Single-residue replacements in an antibody Fv against a bacterial DUF4162 domain-containing protein

Target, DUF4162 domain-containing protein (residues cited without a prefix): MEEASQLCDRVAIIDKGKILMEGEPKKLVADNIGTEVVEIRLEDENQDAILEQLNEFNFTYERAGDTLYLFSNNGKELLHSIVDVKHTQLLHRPATMEDLFLKLTGRGLRE

Starting Fv (heavy chain H: and light chain L:, each numbered sequentially): VH: EVQLQESGPGLVKPGGSLSLSCAASGFTFSLYQMSWVRQTPERGLEWVAYINDYRGRTYAPSTVKGRFTVSRDNAKNTLYLQMNSLTSEDTAVYYCAAITFSYGNSLAYWGQGTLVTVSS VL: DIQMTQSPASLSASVGDRVTITCRASENINKNLAWYQQKPGKSPKLLVYNADNLEEGVPSRFSGSGSGTDFSLTISSLQPEDFATYYCQHNFKAPWTFGSGTKLEIK

Predicted structure:
């Protein structure tokens, strides 16, 4: 996936037999979920408290298992706001096509 | 091609209510954060409402908080603004705008604007 | 709330001139600043995002600069179609406020 994204001019995202999107991988990611991801797993699992704490910032998000994924162009600002919340995992990284797929398809038990 | 198209009535009496809508096309609406921005006759731009993607988180500045409520229907690709307790100070052109991550959370796509007049 | 102070309020210049419009934030906003162009009767159009990135399709004579609190928009060689009002806006912490605008008139 990542190597193909760097070498191909266009890709298509397909789910359940339908094309959801098509285009240049980096542009698809940047246009739809931004360039950065902050992942957080909380000790108390209260993800809604994090979302409320970040209410004044531009971001979107998705939940997958016990992990909250925050999608933004300003991941440092989000990270700064929540770094002192008790967590078992906190990661700030570039966004990828896998993140876009997660956002477009969501989480479901039918996997 | 991205398109944003505002609609709604143009005239309301003070103290009244008005609902604006904005039809969106040419992008995956449910993934985009949306805003309403108004421009007064003195040509000032003022952000007046924000709504997150399909999760529905909203924010409004103190000038309109409690009176304006933003909502969206992602199945219909439509953004709404409910305006209550209107005064003459709410007379403005109202724009629907989309926030895009690729342009630094800036208002990259704008509708044509719709004039709202609050007059006795 | 973060205040955006934009100057000058109006500016007259000739075709071919280099013009600079400034915007100051009341607190550090890093590079979370956009510039918009609005022609009479039209909606605003994004020109610059993240302080110094041009949106696709914007002529290269436009450039943005700055970080922290002091920002500027420069047009290196003014063209007749650049007659417009220009606004800055921060998108750091809500509320995301605009500057008061700069009306650029071509002599």
């Amino acid at each position: 996936m990542e190597e193909a994204s760097q070498l191909c001019d266009r890709v298509a995202i397909i789910d359940k037999g339908k094309i959801l999107m098509e285009g240049e991988p980096k542009k698809l990611v940047a246009d739809n979920i931004g360039t950065e991801v902050v992942e957080i797993r909380l000790e108390d699992e209260n993800q809604d408290a994090i979302l409320e704490q970040l209410n004044e910032f531009n971001f979107t998000y998705e939940r997958a298992g016990d992990t909250l994924y925050l999608f933004s162009n300003n991941g440092k600002e989000l990270l700064h706001s929540i770094v002192d919340v008790k967590h078992t995992q906190l990661l700030h990284r570039p966004a990828t096509m896998e993140d876009l797929f997660l956002k477009l398809t969501g989480r479901g038990l039918r996997e | 091609e991205v398109q944003l198209q505002e609609s709604g009535p143009g005239l309301v009496k003070p103290g009244g209510s008005l609902s604006l809508s904005c039809a969106a096309s040419g992008f995956t609406f449910s993934l985009y954060q949306m805003s309403w921005v108004r421009q007064t006759p003195e040509r000032g731009l003022e952000w007046v409402a924000y709504i997150n993607d399909y999760r529905g988180r909203t924010y409004a500045p103190s000038t309109v908080k409690g009176r304006f409520t933003v909502s969206r229907d992602n199945a219909k690709n439509t953004l709404y603004l409910q305006m209550n307790s209107l005064t003459s100070e709410d007379t403005a052109v109202y724009y629907c705008a989309a926030i895009t991550f690729s342009y630094g959370n800036s208002l990259a796509y704008w509708g044509q604007g719709t004039l709202v007049t609050v007059s006795s | 709330d973060i205040q955006m102070t934009q100057s000058p309020a109006s500016l007259s210049a000739s075709v071919g001139d280099r013009v600079t419009i400034t915007c100051r934030a009341s607190e550090n906003i890093n590079k979370n600043l956009a510039w918009y162009q609005q022609k009479p009767g039209k909606s605003p159009k994004l020109l610059v995002y993240n302080a110094d990135n041009l949106e696709e399709g914007v002529p290269s004579r436009f450039s943005g600069s700055g970080s922290g609190t002091d920002f500027s928009l420069t047009i290196s060689s003014l063209q007749p179609e650049d007659f417009a009002t220009y606004y800055c806006q921060h998108n750091f912490k809500a509320p995301w406020t605009f500057g008061s605008g700069t009306k650029l008139e071509i002599k």

All structures and changes in binding described here are computational predictions, and none has been checked by experiment.

Trial 1. H:Leu31 to Lys replaces a CDR-H1 side chain that rests against target Asn32, Lys103 and Leu104. Predicted affinity is about the same, and the starting design remains the parent sequence, the basis for the next replacement and comparison. The lysine only grazes Met21 and Leu104, which suggests that close packing by leucine is not essential here.

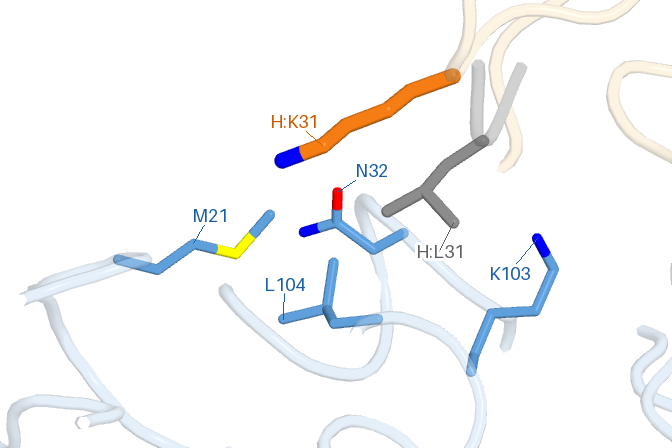
H:Leu31 to Lys, with the old side chain in gray, the new one in orange and target Met21, Asn32, Lys103 and Leu104 in blue. Here and below, any dashes link polar atoms that lie close in one sampled model; a bond that most other predictions lack is treated as absent in the text.

Trial 2. L:Ala94 to Glu alters a CDR-L3 residue that lies against Glu56 and shares a backbone hydrogen bond with it. The variant scores far below the parent sequence. Its binding pose cannot be modelled reliably, but a longer, acidic side chain could plausibly crowd and repel Glu56.

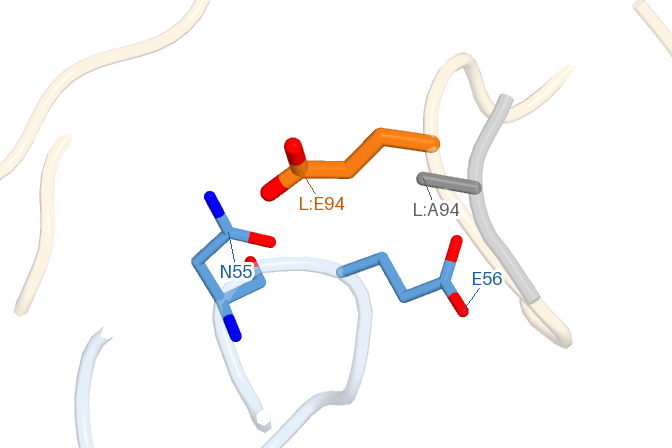
L:Ala94 to Glu, shown with target Asn55 and Glu56.

Trial 3. L:Asn91 to Ser shortens a CDR-L3 residue in marginal contact with Asn58. Predicted binding is essentially unchanged, and the parent sequence stays. Serine makes no persistent target contact, and the hydrogen bond from H:Gln33 to the Phe59 backbone disappears, as does the contact of H:Leu31 with Lys103. These interactions appear to contribute little.

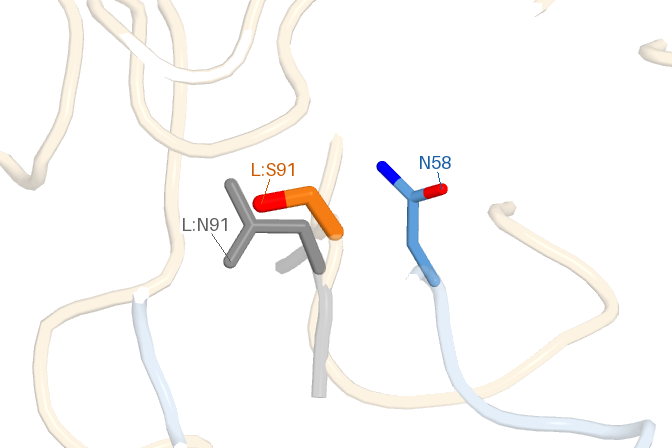
L:Asn91 to Ser, shown with target Asn58.

Trial 4. H:Leu107 to Phe enlarges a CDR-H3 residue that has no stable contact with the target. The replacement is predicted to boost binding and enters the parent sequence. Phenylalanine also stays off the target, but new hydrogen bonds join H:Arg57 to the Phe59 backbone and the H:Phe101 backbone to that of Asp31. The H:Gln33 and H:Leu31 contacts lost in trial 3 are lost here too. The benefit is probably indirect, with the ring adjusting how the loops sit.

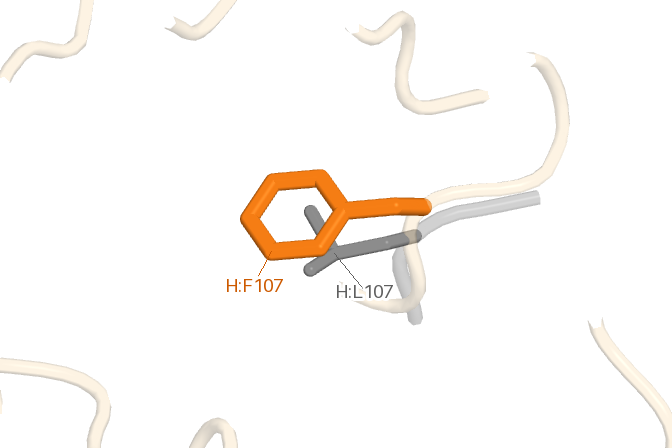
H:Leu107 to Phe, with no target residue near enough to be drawn.

Trial 5. H:Phe101 to Ala removes a CDR-H3 ring nestled among Asn32, Ile33, Gly34, Phe59, Thr60 and Asn73. Predicted affinity is much lower than that of the parent sequence. Alanine keeps only a backbone hydrogen bond to Asn73, and CDR-H2 loses hydrogen bonds to Asn58, Phe59 and Thr60. The ring likely anchors the interface by filling a space that a methyl group cannot.

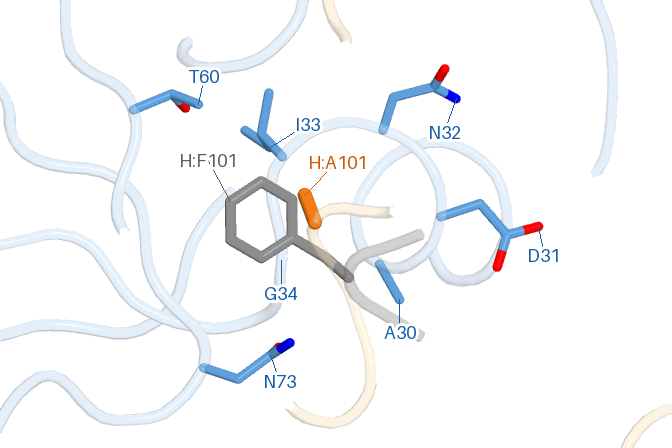
H:Phe101 to Ala, shown with target Asp31, Asn32, Ile33, Gly34, Thr60 and Asn73.

Trial 6. H:Thr100 to Lys changes a CDR-H3 residue that hydrogen-bonds to the Asp31 backbone. In silico, the variant greatly underperforms the parent sequence. Lysine forms a salt bridge with Asp31 but also approaches the positive Lys27, while CDR-H2 hydrogen bonds to Asn58 and Phe59 are lost. Repulsion and added bulk may outweigh the new ion pair.

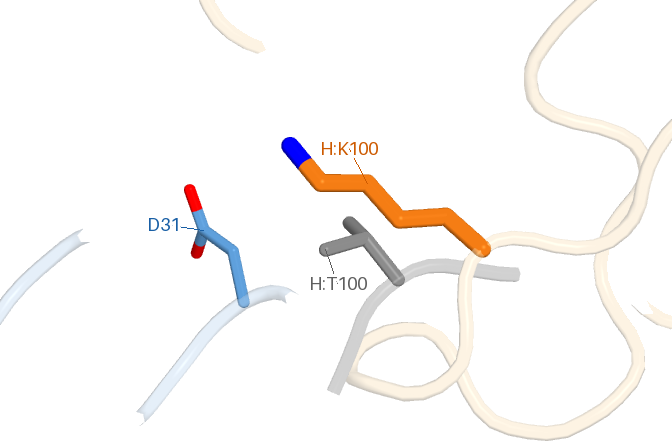
H:Thr100 to Lys, shown with target Asp31.

Trial 7. L:Trp96 to Pro replaces the CDR-L3 indole that lies against Asn58. This is predicted to diminish binding sharply. No dependable pose emerges, so contacts cannot explain the result, although loss of the broad ring and proline's restriction of the backbone are both possible causes.

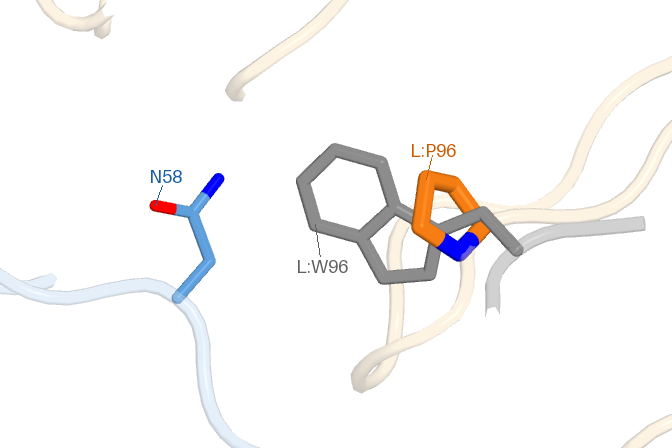
L:Trp96 to Pro, shown with target Asn58.

Trial 8. H:Leu31 to Asp revisits the CDR-H1 leucine, which in the current parent sequence contacts Leu104. The variant scores far below that parent. Aspartate has no lasting target contact, and hydrogen bonds from H:Asp53 to Thr60 and from CDR-H3 to the Asp31 backbone vanish. Because lysine is tolerated in the starting design, the penalty may stem from aspartate's negative charge or short reach more than from the loss of leucine.

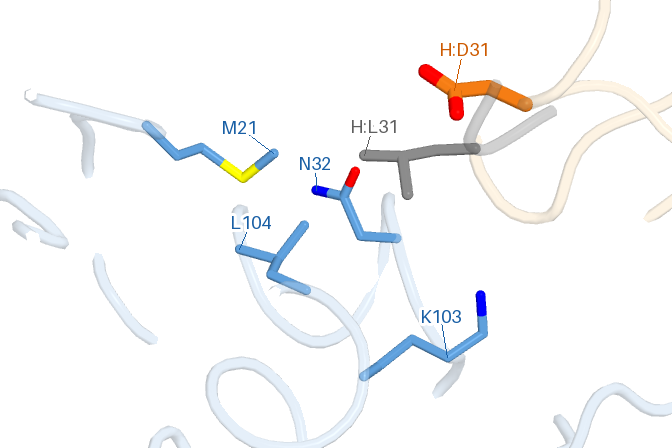
H:Leu31 to Asp, shown with target Met21, Asn32, Lys103 and Leu104.

Trial 9. L:Phe92 to Met exchanges a CDR-L3 ring resting on Glu77 for a flexible chain. Predicted affinity is lower. Methionine still touches Glu77, but H:Arg55 loses its packing with Tyr61 and its salt bridge to Glu62, while other heavy-chain contacts appear at Asn55 and Glu56. The rigid ring may help set the orientation of the whole Fv.

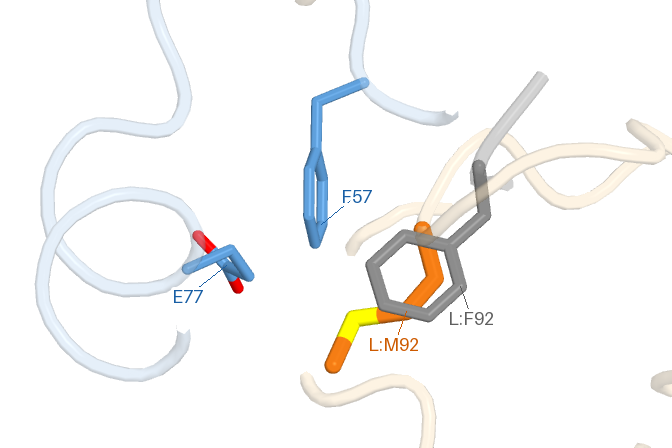
L:Phe92 to Met, shown with target Phe57 and Glu77.

Trial 10. H:Tyr32 to Lys replaces a CDR-H1 residue that lacks consistent target contact in the parent sequence. The variant scores far above it and becomes the new parent sequence. Lysine only brushes Asp31 and Asn32. Elsewhere, H:Leu31 meets Arg107, H:Asp53 settles against Thr60 and H:Tyr54 hydrogen-bonds to Lys103, although H:Thr100 loses its bond to Asp31 and H:Phe101 leaves Phe59. Attraction to the acidic Asp31 and a better fit of neighboring loops could account for the gain.

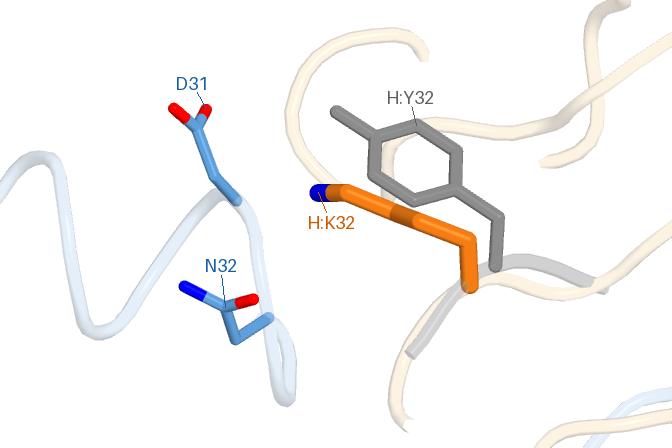
H:Tyr32 to Lys, shown with target Asp31 and Asn32.

Trial 11. H:Tyr54 to Arg alters a CDR-H2 residue that lies along Lys103, Gly106, Arg107 and Arg110 and hydrogen-bonds to Glu62, Lys103 and the Arg107 backbone. The replacement is predicted to diminish binding. Arginine forms a salt bridge with Glu62 and keeps a bond to the Lys103 backbone, but the packing is gone. A neutral aromatic ring probably suits this basic surface better than another positive charge.

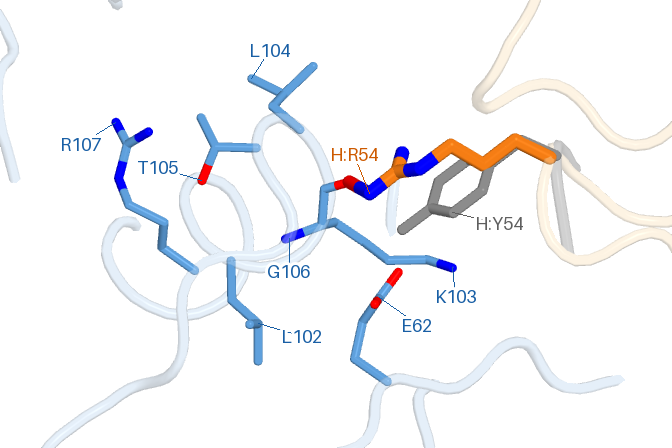
H:Tyr54 to Arg, shown with target Glu62 and Leu102 through Arg107.

Trial 12. L:Trp96 to Thr puts a small polar residue in place of the indole beside Asn58. The variant underperforms the parent sequence in silico by a wide margin. Threonine touches Phe57 instead, H:Tyr50 no longer leans on Asn58, and CDR-H3 loses contacts with Asp31. Together with the proline result, this points to a need for the large ring itself.

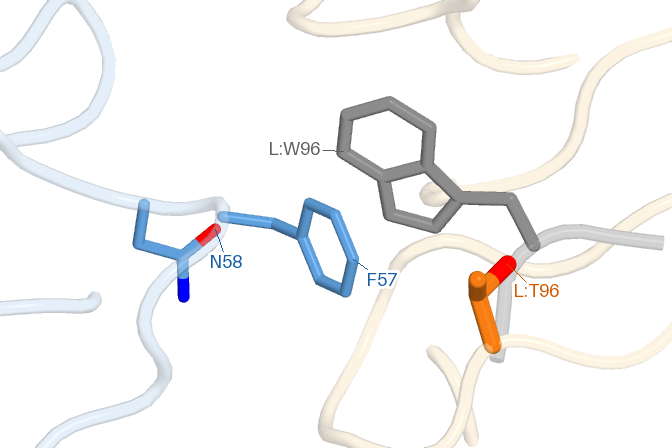
L:Trp96 to Thr, shown with target Phe57 and Asn58.

Trial 13. H:Arg55 to Gly removes a CDR-H2 side chain that pairs with Glu62, contacts Tyr61 and Arg110, and hydrogen-bonds to the Tyr61 backbone. It also sits near the positive charges of Arg63, Lys103 and Arg110. Predicted affinity is far lower. Glycine holds no target contact, so the arginine's interactions appear to outweigh any repulsion; greater loop flexibility may add to the cost.

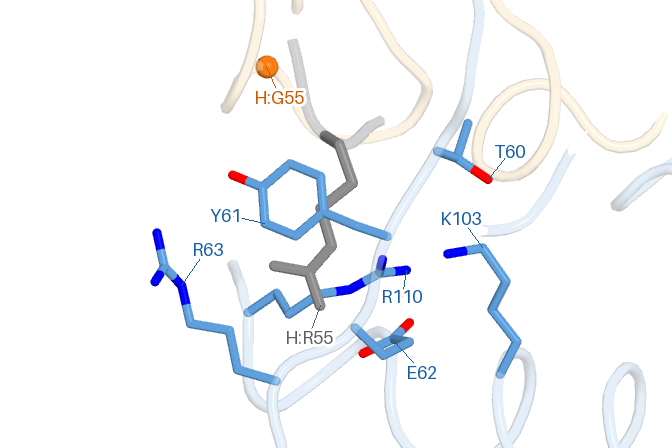
H:Arg55 to Gly, shown with target Thr60, Tyr61, Glu62, Arg63, Lys103 and Arg110.

Trial 14. H:Ser102 to Gly trims a CDR-H3 residue that touches and hydrogen-bonds to Asp31 and shares a backbone hydrogen bond with Ala30. The variant scores about level with the parent sequence and is not adopted. Glycine retains only the Ala30 bond, while H:Phe101 regains contact with Phe59. The hydroxyl may gain little by trading water for Asp31, or the restored packing may offset its loss.

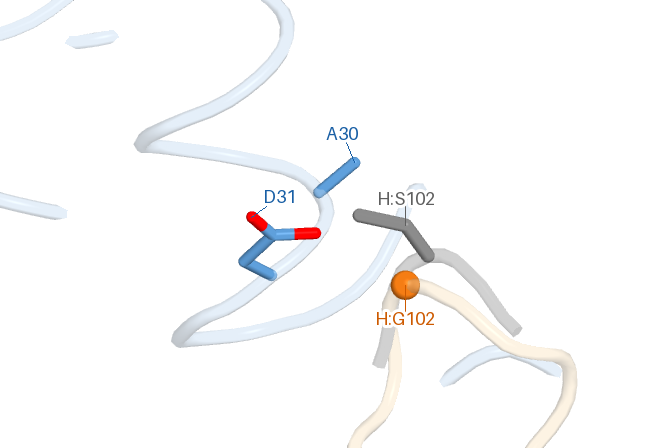
H:Ser102 to Gly, shown with target Ala30 and Asp31.

Trial 15. H:Gln33 to Ser shortens a CDR-H1 residue hydrogen-bonded to Asn58. The variant scores below the parent sequence. Serine also bonds to Asn58, and changes elsewhere are mixed: H:Lys32 and H:Thr100 gain hydrogen bonds, whereas H:Asn105 loses its bond to Asn74 and H:Thr100 its packing with Asp31. The contacts offer no clear explanation.

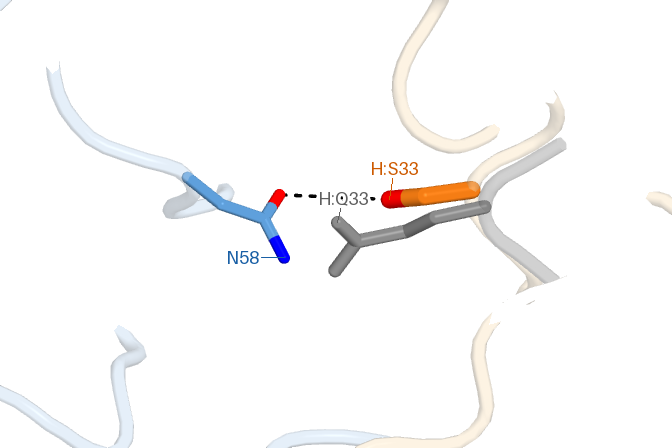
H:Gln33 to Ser, shown with target Asn58.

The best design, from trial 10, combines H:Leu107 to Phe with H:Tyr32 to Lys. Its predicted affinity is far higher than that of the starting Fv, and its interface is modelled with moderate confidence.

Final Fv: VH: EVQLQESGPGLVKPGGSLSLSCAASGFTFSLKQMSWVRQTPERGLEWVAYINDYRGRTYAPSTVKGRFTVSRDNAKNTLYLQMNSLTSEDTAVYYCAAITFSYGNSFAYWGQGTLVTVSS VL: DIQMTQSPASLSASVGDRVTITCRASENINKNLAWYQQKPGKSPKLLVYNADNLEEGVPSRFSGSGSGTDFSLTISSLQPEDFATYYCQHNFKAPWTFGSGTKLEIK

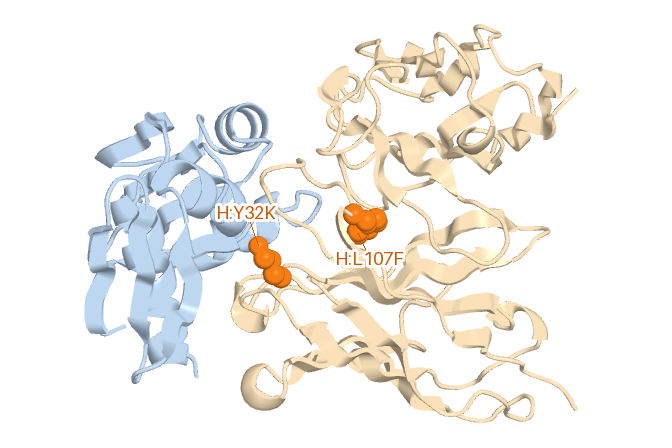
The final complex, with the target in pale blue, the binder in pale orange and the side chains that differ from the start as orange spheres.

Against this target, the predictions favor an interface carried by aromatic side chains: H:Phe101 between Asn73 and the stretch from Asn32 to Gly34, L:Trp96 against Asn58 and, with smaller effects in these trials, H:Tyr54 along Lys103 to Arg110 and L:Phe92 beside Glu77. They also favor a long, positive H:Arg55 reaching Glu62, a small L:Ala94 against Glu56, a compact H:Thr100 by Asp31, and glutamine over serine at H:33. Lysine at H:32 and phenylalanine at H:107 improve predicted binding with little or no direct contact. Lysine at H:31, serine at L:91 and glycine at H:102 are each tolerated.

The predictions disfavor aspartate at H:31, glutamate at L:94, removal of the interface rings or the H:Arg55 side chain, and added positive charge at H:54 or H:100, where a new salt bridge comes with basic target neighbors and the loss of existing contacts.